The target is a VbhA antitoxin domain-containing protein from Rathayibacter, and the sequence here may cover just one domain of it. Its binding site centers on a helix, with contributions from a neighboring helix and from loops.

Target sequence: MSFNSRRWQVRTIVARVQATAAVGTAGLDTAARADRKLEILRIADGVDAGRVSNDEAVAAFERLAEELRPHSEGSLGSAGC

The starting design is a 75-residue minibinder: SRLARRIERIIDRTVARILRENPQADFDPDDLREDARNFFEAMLEGLEEEPSEEELERIGAMFIRIVYEAVRAAA

In silico complex, binder last:
Amino acid sequence: MSFNSRRWQVRTIVARVQATAAVGTAGLDTAARADRKLEILRIADGVDAGRVSNDEAVAAFERLAEELRPHSEGSLGSAGC
Amino acid sequence: SRLARRIERIIDRTVARILRENPQADFDPDDLREDARNFFEAMLEGLEEEPSEEELERIGAMFIRIVYEAVRAAA
């Protein structure tokens, strides 16, 4: 009995929680924080709708969290600046 | 249903505890509730028998640990 019931795998939920925690603790200004929260919601909507696989969602959440890590500045610190 | 109401009660307590214990993380209660609901759904998927209250409470505790570890990793 498993139709559509596997859209959110445990690892995907964990990745979303990790991204959410990263956004909340990164010290972002209000506009940047809202932007990152909207991106998390966009990814989650794709999972709910079946447009985004669990593998794709995990990668997207992990990339978002990685971009906010303090030690990532060397690779993306000058993006757009 | 009776199961859904019991899960929602555990989620309410779980979210309240997370917010109380992690004030610096600035979590949105509605986001946490949605994450918890998805976690319960994933953990209970495929079960043919109704989970016990003890199993539901254990799932809630696992979610709290996941959130706590996420906050620590982000710090």

All structures and binding effects here come from computation, not measurement. Each trial makes one edit to the binder and compares the result with the parent, the best design up to that point.

## Trial 1: M43W

Is M43W predicted to improve on the parent?

Prediction: No, a step backward. Met43, in the binder's second helix, only grazes the target's Val10. Tryptophan rests against that valine more fully, but the added contact brings no benefit, perhaps because the rigid ring is hard to accommodate.

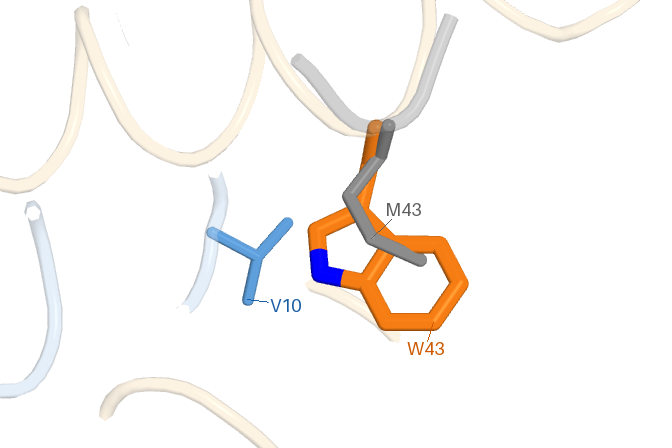
M43W beside the target's Val10, with the old side chain gray, the new one orange and target residues blue. The close-ups each come from a single predicted structure, whose polar contacts are dashed; some don't hold up in repeat predictions, and the text doesn't count them.

## Trial 2: D31R

Is D31R expected to be an upgrade?

Prediction: No, more of a sidegrade. Asp31, in the second helix, brushes the target's Arg16 and Leu41. Arginine leans on Leu41 and makes a backbone hydrogen bond with Arg16, but also brings positive charges together. These effects may cancel, and the parent stays.

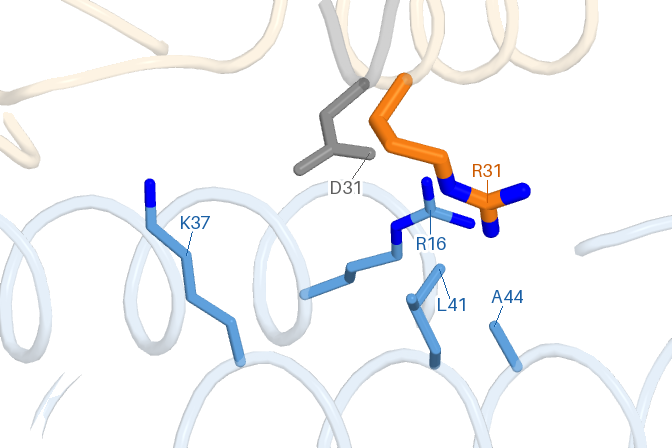
D31R with the target's Arg16, Lys37 and Leu41.

## Trial 3: F39W

Is F39W predicted to make the binder stickier toward the target?

Prediction: No, likely less sticky. Phe39, in the second helix, lies against the target's Val10 and Ile13. Tryptophan meets the same hydrophobic residues, so its extra bulk finds no new partner and may crowd the interface.

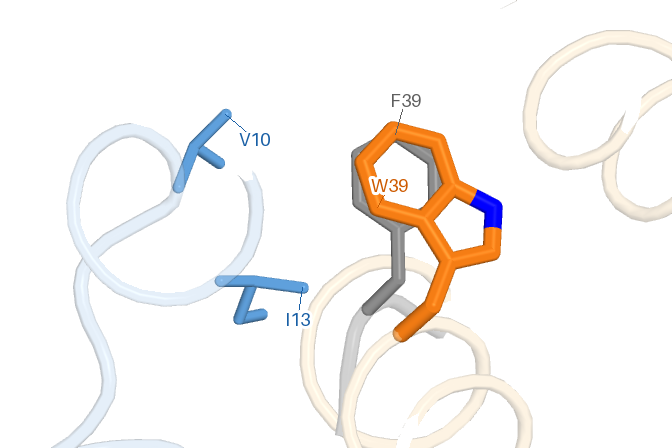
F39W with the target's Val10 and Ile13.

## Trial 4: A74L

Does A74L enhance predicted binding?

Prediction: No, it is diminished. Ala74, near the end of the binder's third helix, skims the target's Ala21, Ala22 and Thr25. Leucine presses against Ala22, Thr25 and Arg69.

Elsewhere, the binder gains contacts with the target's Gly24 and a hydrogen bond to Thr20, while its Phe27, Asn38 and Val67 lose their packing against the target's Thr20, Trp8 and Val17, respectively. The larger side chain seems to disturb the wider fit.

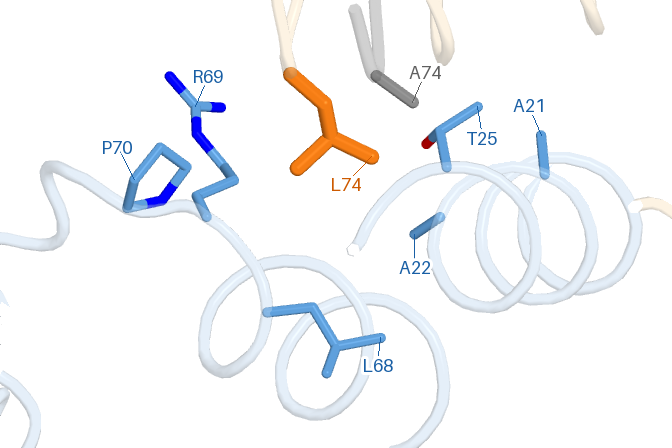
A74L with the target's Ala21, Ala22, Thr25 and Arg69.

## Trial 5: F27E

Can the F27E variant be expected to out-bind the parent?

Prediction: No, it falls far short. Phe27, in the loop before the binder's second helix, covers the target's Thr20 and Ala21. Glutamate hardly reaches them, and its charge is probably a poor substitute for a ring lying over their methyl groups.

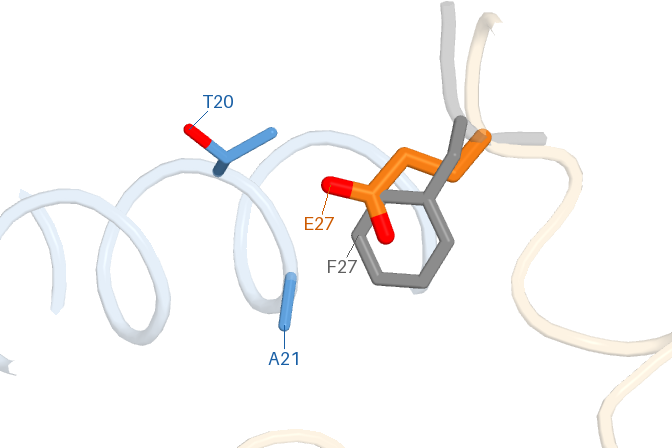
F27E with the target's Thr20 and Ala21.

## Trial 6: N22H

Does the modelling make N22H an improvement on the parent?

Prediction: Yes, an improvement. Neither asparagine nor histidine at this loop position keeps steady contact with the target, so the contacts do not explain the gain. An effect on the loop's shape is possible. N22H is carried forward, and this design becomes the parent.

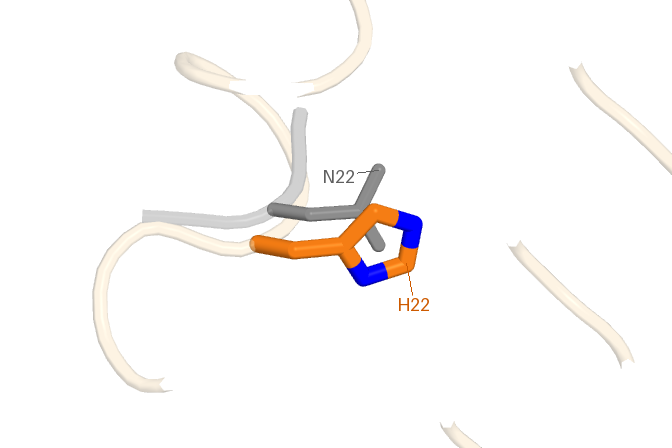
N22H, with no target residue near enough to be drawn.

## Trial 7: A25D

Is A25D a predicted upgrade?

Prediction: No, a large downgrade. Alanine and aspartate at this loop position both make only glancing contact with the target's Gly24 and Thr25, though the binder's Ala74 loses its hold on the target's Ala22. A charge may be costly here with no positive partner, but the contacts say little about why the drop is so steep.

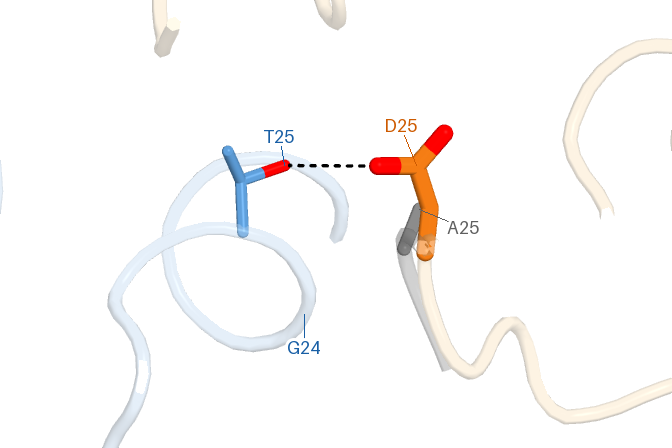
A25D with the target's Gly24 and Thr25.

## Trial 8: D26G

Is the binder expected to be stickier with D26G?

Prediction: No, likely less sticky. The binder's loop residue Asp26 rests against the target's Arg33, forms a salt bridge with it and makes a backbone hydrogen bond with Lys37. Glycine keeps only the hydrogen bond. The lost charge pairing probably matters, and glycine may also loosen the loop.

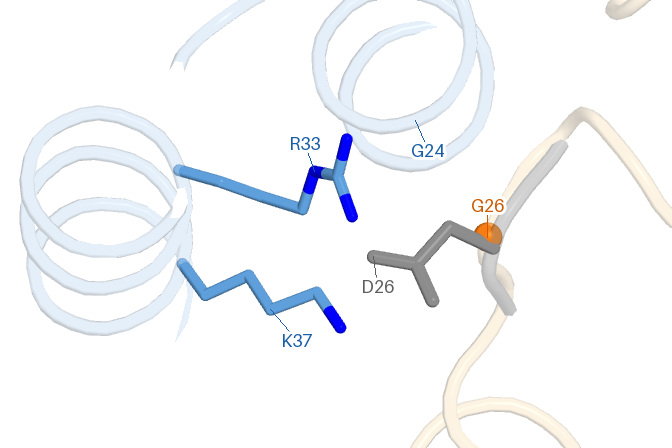
D26G with the target's Gly24, Arg33 and Lys37.

## Trial 9: F27W

Is modelled binding enhanced by F27W?

Prediction: No, greatly diminished. Like phenylalanine, tryptophan covers the target's Thr20 and Ala21, and it adds a hydrogen bond to the Thr20 backbone. The binder's Asp31 also gains a salt bridge with the target's Lys37, while its Ala74 comes away from the target's Ala22.

These contacts do not account for so large a drop. Taken with F27E, the result suggests that the position needs phenylalanine's size as well as its nonpolar character.

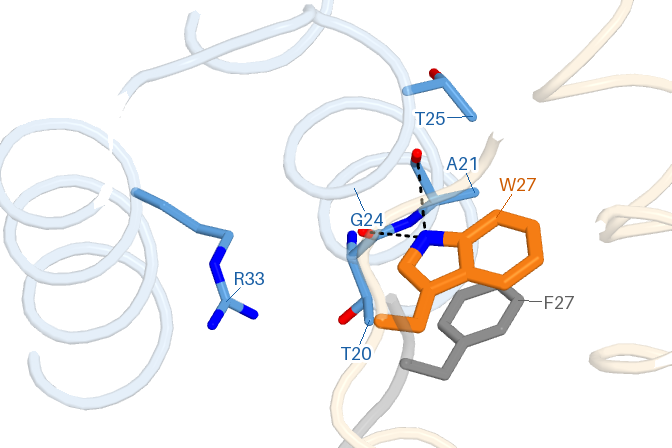
F27W with the target's Thr20, Ala21, Gly24 and Arg33.

## Trial 10: Q24D

Is the Q24D variant predicted to out-bind the parent?

Prediction: No, it falls short. Glutamine and aspartate at this loop position each come only marginally into contact with the target's Gly24. The contacts leave the loss unexplained, though a shorter, charged side chain could alter the loop's preferred shape.

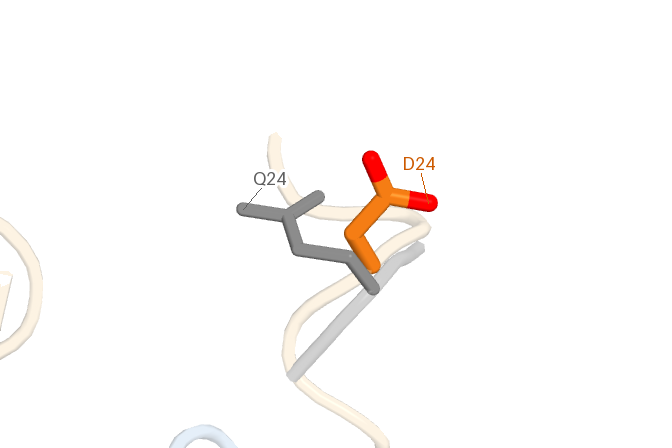
Q24D, with no target residue close enough to appear.

## Trial 11: A74F

Should we expect A74F to improve on the parent?

Prediction: No, a long step backward. In this parent, Ala74 nestles against the target's Ala21 and Ala22. Phenylalanine contacts Ala22, Ala65 and Arg69 and makes a backbone hydrogen bond with Thr25.

However, the binder's Val67 and Ala70 both let go of the target's Val17, and its Asn38 leaves the target's Trp8. As with leucine, bulk here seems to compromise packing farther along the interface.

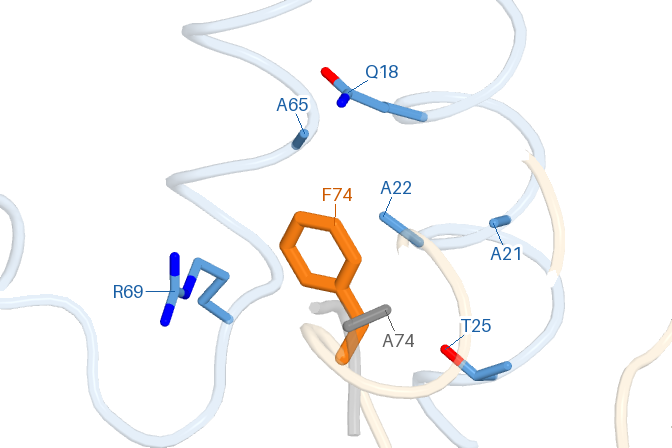
A74F with the target's Ala21, Ala22, Thr25, Ala65 and Arg69.

## Trial 12: F39P

Is F39P computed to be an upgrade?

Prediction: No, a severe downgrade. Where Phe39 sits against the target's Val10 and Ile13, the proline variant yields no reliable bound arrangement, so its contacts cannot be described. Proline lacks the backbone NH needed for helical hydrogen bonding and probably distorts the second helix.

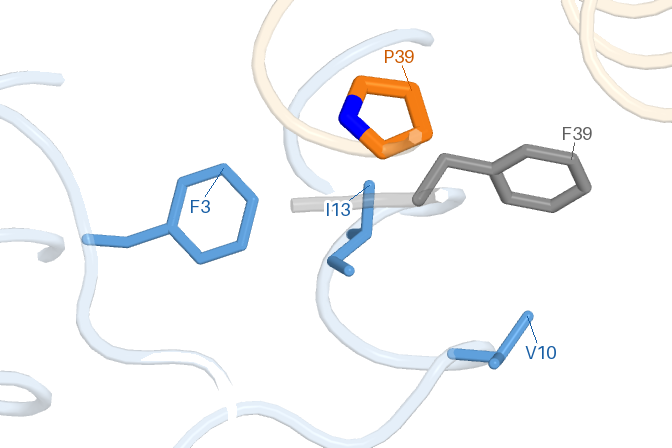
F39P with the target's Phe3, Val10 and Ile13.

## Trial 13: E41Q

Does E41Q make for a stickier binder in the modelling?

Prediction: No, likely less sticky. Glu41, in the second helix, lightly touches the target's Arg7, whereas glutamine grazes Ser5. The binder also loses the salt bridge from its Glu34 to the target's Arg16 and the contact from its Phe39 to the target's Ile13. The negative charge may help position this helix beside an arginine-rich stretch.

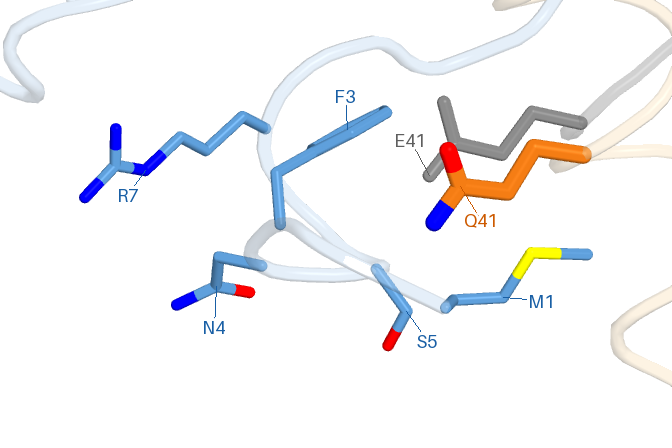
E41Q with the target's Phe3, Ser5 and Arg7.

## Trial 14: A74E

Is A74E expected to enhance binding?

Prediction: No, it is sharply diminished. Alanine fits against the target's Ala21 and Ala22, but glutamate keeps only Ala22. The binder's Glu45 gains packing and a salt bridge with the target's Arg6, while its Glu34 loses the bridge to Arg16 and its Ala70 parts from Val17. Hydrophobic, aromatic and acidic replacements all fare worse here, which points to size as the shared problem.

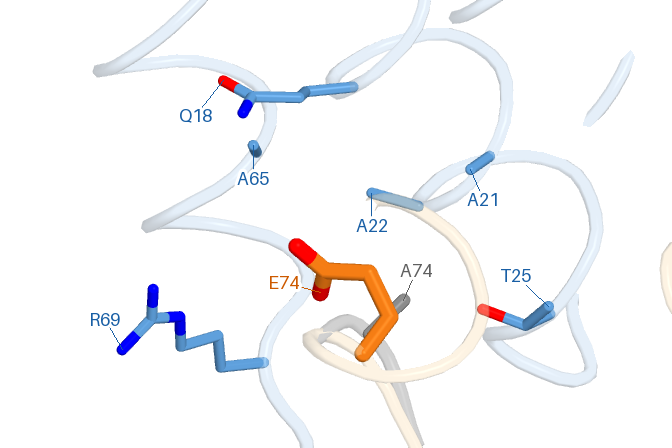
A74E with the target's Ala21, Ala22, Thr25 and Arg69.

## Trial 15: F39L

Can the F39L variant out-bind the parent in the modelling?

Prediction: Yes, it can. Leucine keeps phenylalanine's contacts with the target's Val10 and Ile13, although the binder's Phe63 no longer rests on the target's Val17.

The contacts alone do not explain the gain. Given the tryptophan and proline results, a plausible reading is that this spot suits a moderately sized hydrophobic residue that favors a helix. F39L is carried forward with N22H in the new parent.

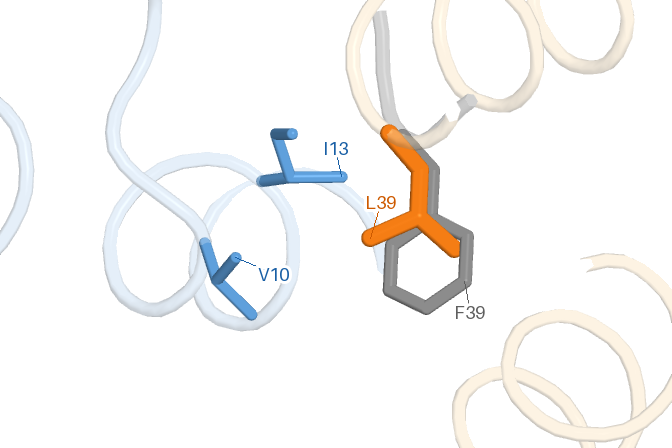
F39L with the target's Val10 and Ile13.

## Trial 16: V67A

Is V67A a predicted improvement on the parent?

Prediction: No, roughly equal. Val67, in the third helix, sits against the target's Val17, which alanine only just reaches. Other binder residues around Val17, or alanine's strong preference for helices, may make up the difference. The parent keeps valine.

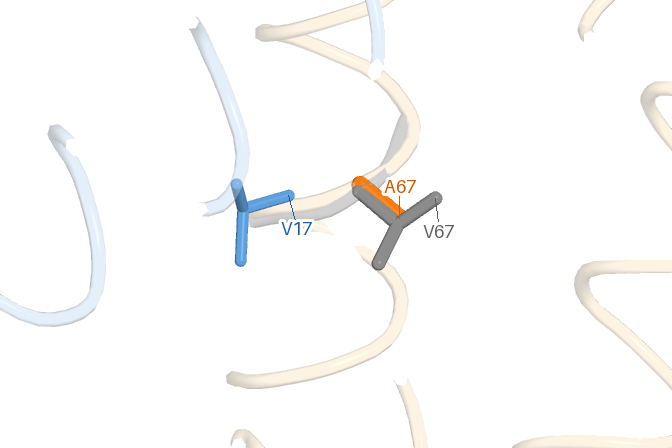
V67A with the target's Val17.

## Trial 17: A70E

Should A70E be expected to upgrade the binder?

Prediction: No, a downgrade. Ala70, in the third helix, tucks against the target's Val17 and Gln18. Glutamate instead meets Ala21 and forms a salt bridge with Arg69, and the binder settles into a different position.

Its loop gains contacts with the target's Gly24 and Thr25, but its Phe27, Asn38 and Leu39 lose the target's Thr20, Trp8 and Val10, respectively. The salt bridge apparently cannot repay the loss of the close fit that alanine allows.

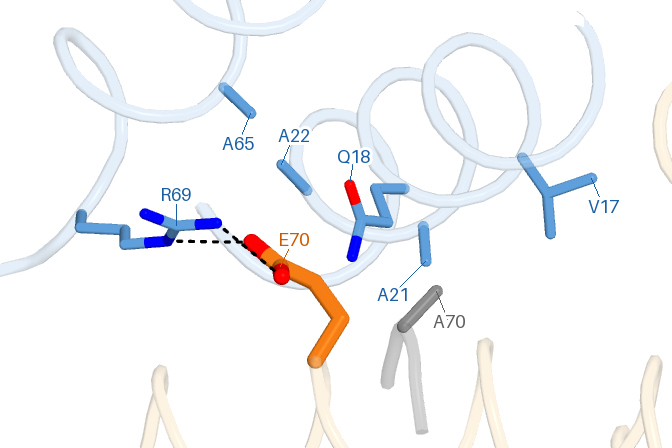
A70E with the target's Val17, Gln18, Ala21 and Arg69.

## Trial 18: A73R

Is A73R predicted to leave the binder stickier?

Prediction: No, likely far less sticky. Ala73, in the third helix, has only slight contact with the target's Arg69, and arginine makes a backbone hydrogen bond with that residue. The binder's Asp26 and Glu45 gain hydrogen bonds with the target's Gly24 and Ser5, while its Asn38 loses the target's Trp8. Bulk or positive charge near Arg69 may be unfavorable, but the contacts do not settle the cause.

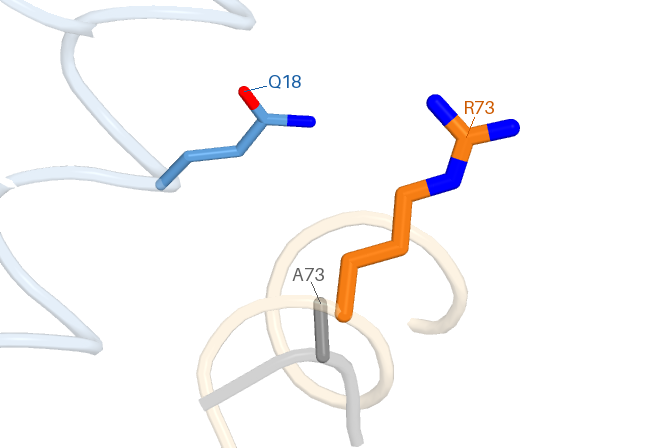
A73R with the target's Gln18.

## Trial 19: D26G

Does D26G enhance computed binding in the parent carrying N22H and F39L?

Prediction: No, it is greatly diminished. Here Asp26 forms salt bridges with the target's Arg33 and Lys37, plus a backbone hydrogen bond with Lys37. Glycine retains only a faint contact with Arg33. The penalty is larger than in trial 8, plausibly because the aspartate does more in this parent and even the hydrogen bond disappears.

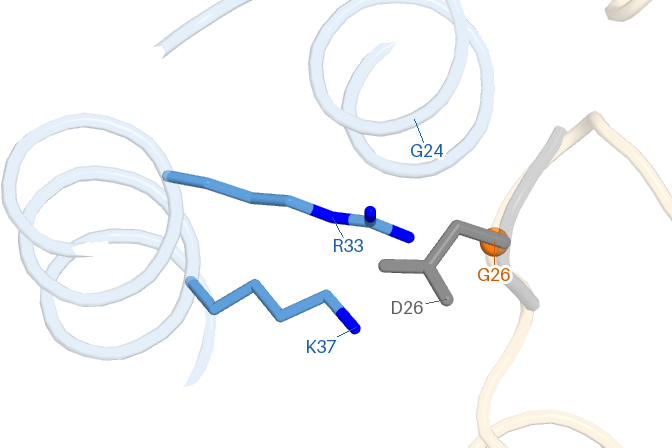
D26G in this parent, with the target's Gly24, Arg33 and Lys37.

## What this target wants from a binder

The best design overall carries N22H and F39L. It is predicted to bind far better than the starting design, and its interface is modelled with confidence.

Final sequence: SRLARRIERIIDRTVARILREHPQADFDPDDLREDARNLFEAMLEGLEEEPSEEELERIGAMFIRIVYEAVRAAA

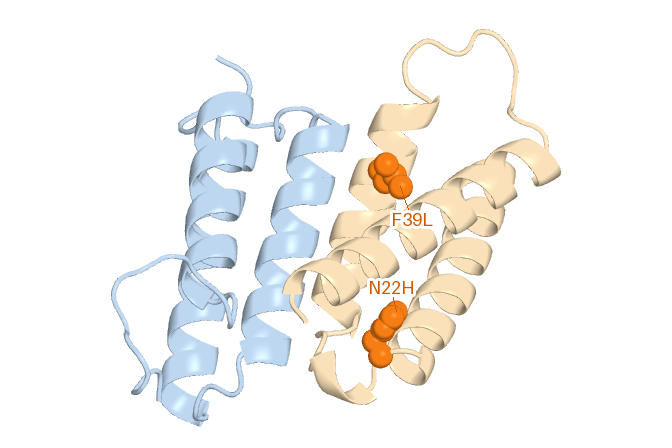
The final complex, with the target pale blue, the binder pale orange and the side chains that differ from the start shown as orange spheres.

The predictions favor a close, largely nonpolar fit along the target helix running from Val10 to Thr25. On the binder, leucine is the best residue tried at position 39, against the target's Val10 and Ile13, and phenylalanine the best at 27, over Thr20 and Ala21. Small alanines suit binder positions 70, 73 and 74, while 67 accepts valine or alanine. The binder's Ile66, against the target's Val14 and Val17, and its Asn38, against Trp8 and Ile13, also contribute contacts but are not varied.

Beside this surface, the predictions favor acidic side chains facing the target's positive charges, most clearly the binder's Asp26 at Arg33 and Lys37. The binder's Asp31 and Asp35 pair with the target's Arg16 in the final design, although arginine at 31 is tolerated in the starting design. Glutamate is preferred to glutamine at binder position 41, and histidine to asparagine at 22, the latter for no evident reason.

The predictions disfavor tryptophan at binder positions 27, 39 and 43, proline at 39, glycine at 26, acidic replacements at 24, 25 and 27, and larger side chains near the end of the third helix. A new hydrogen bond or salt bridge often accompanies a worse prediction, so each added contact is best weighed against the packing lost elsewhere.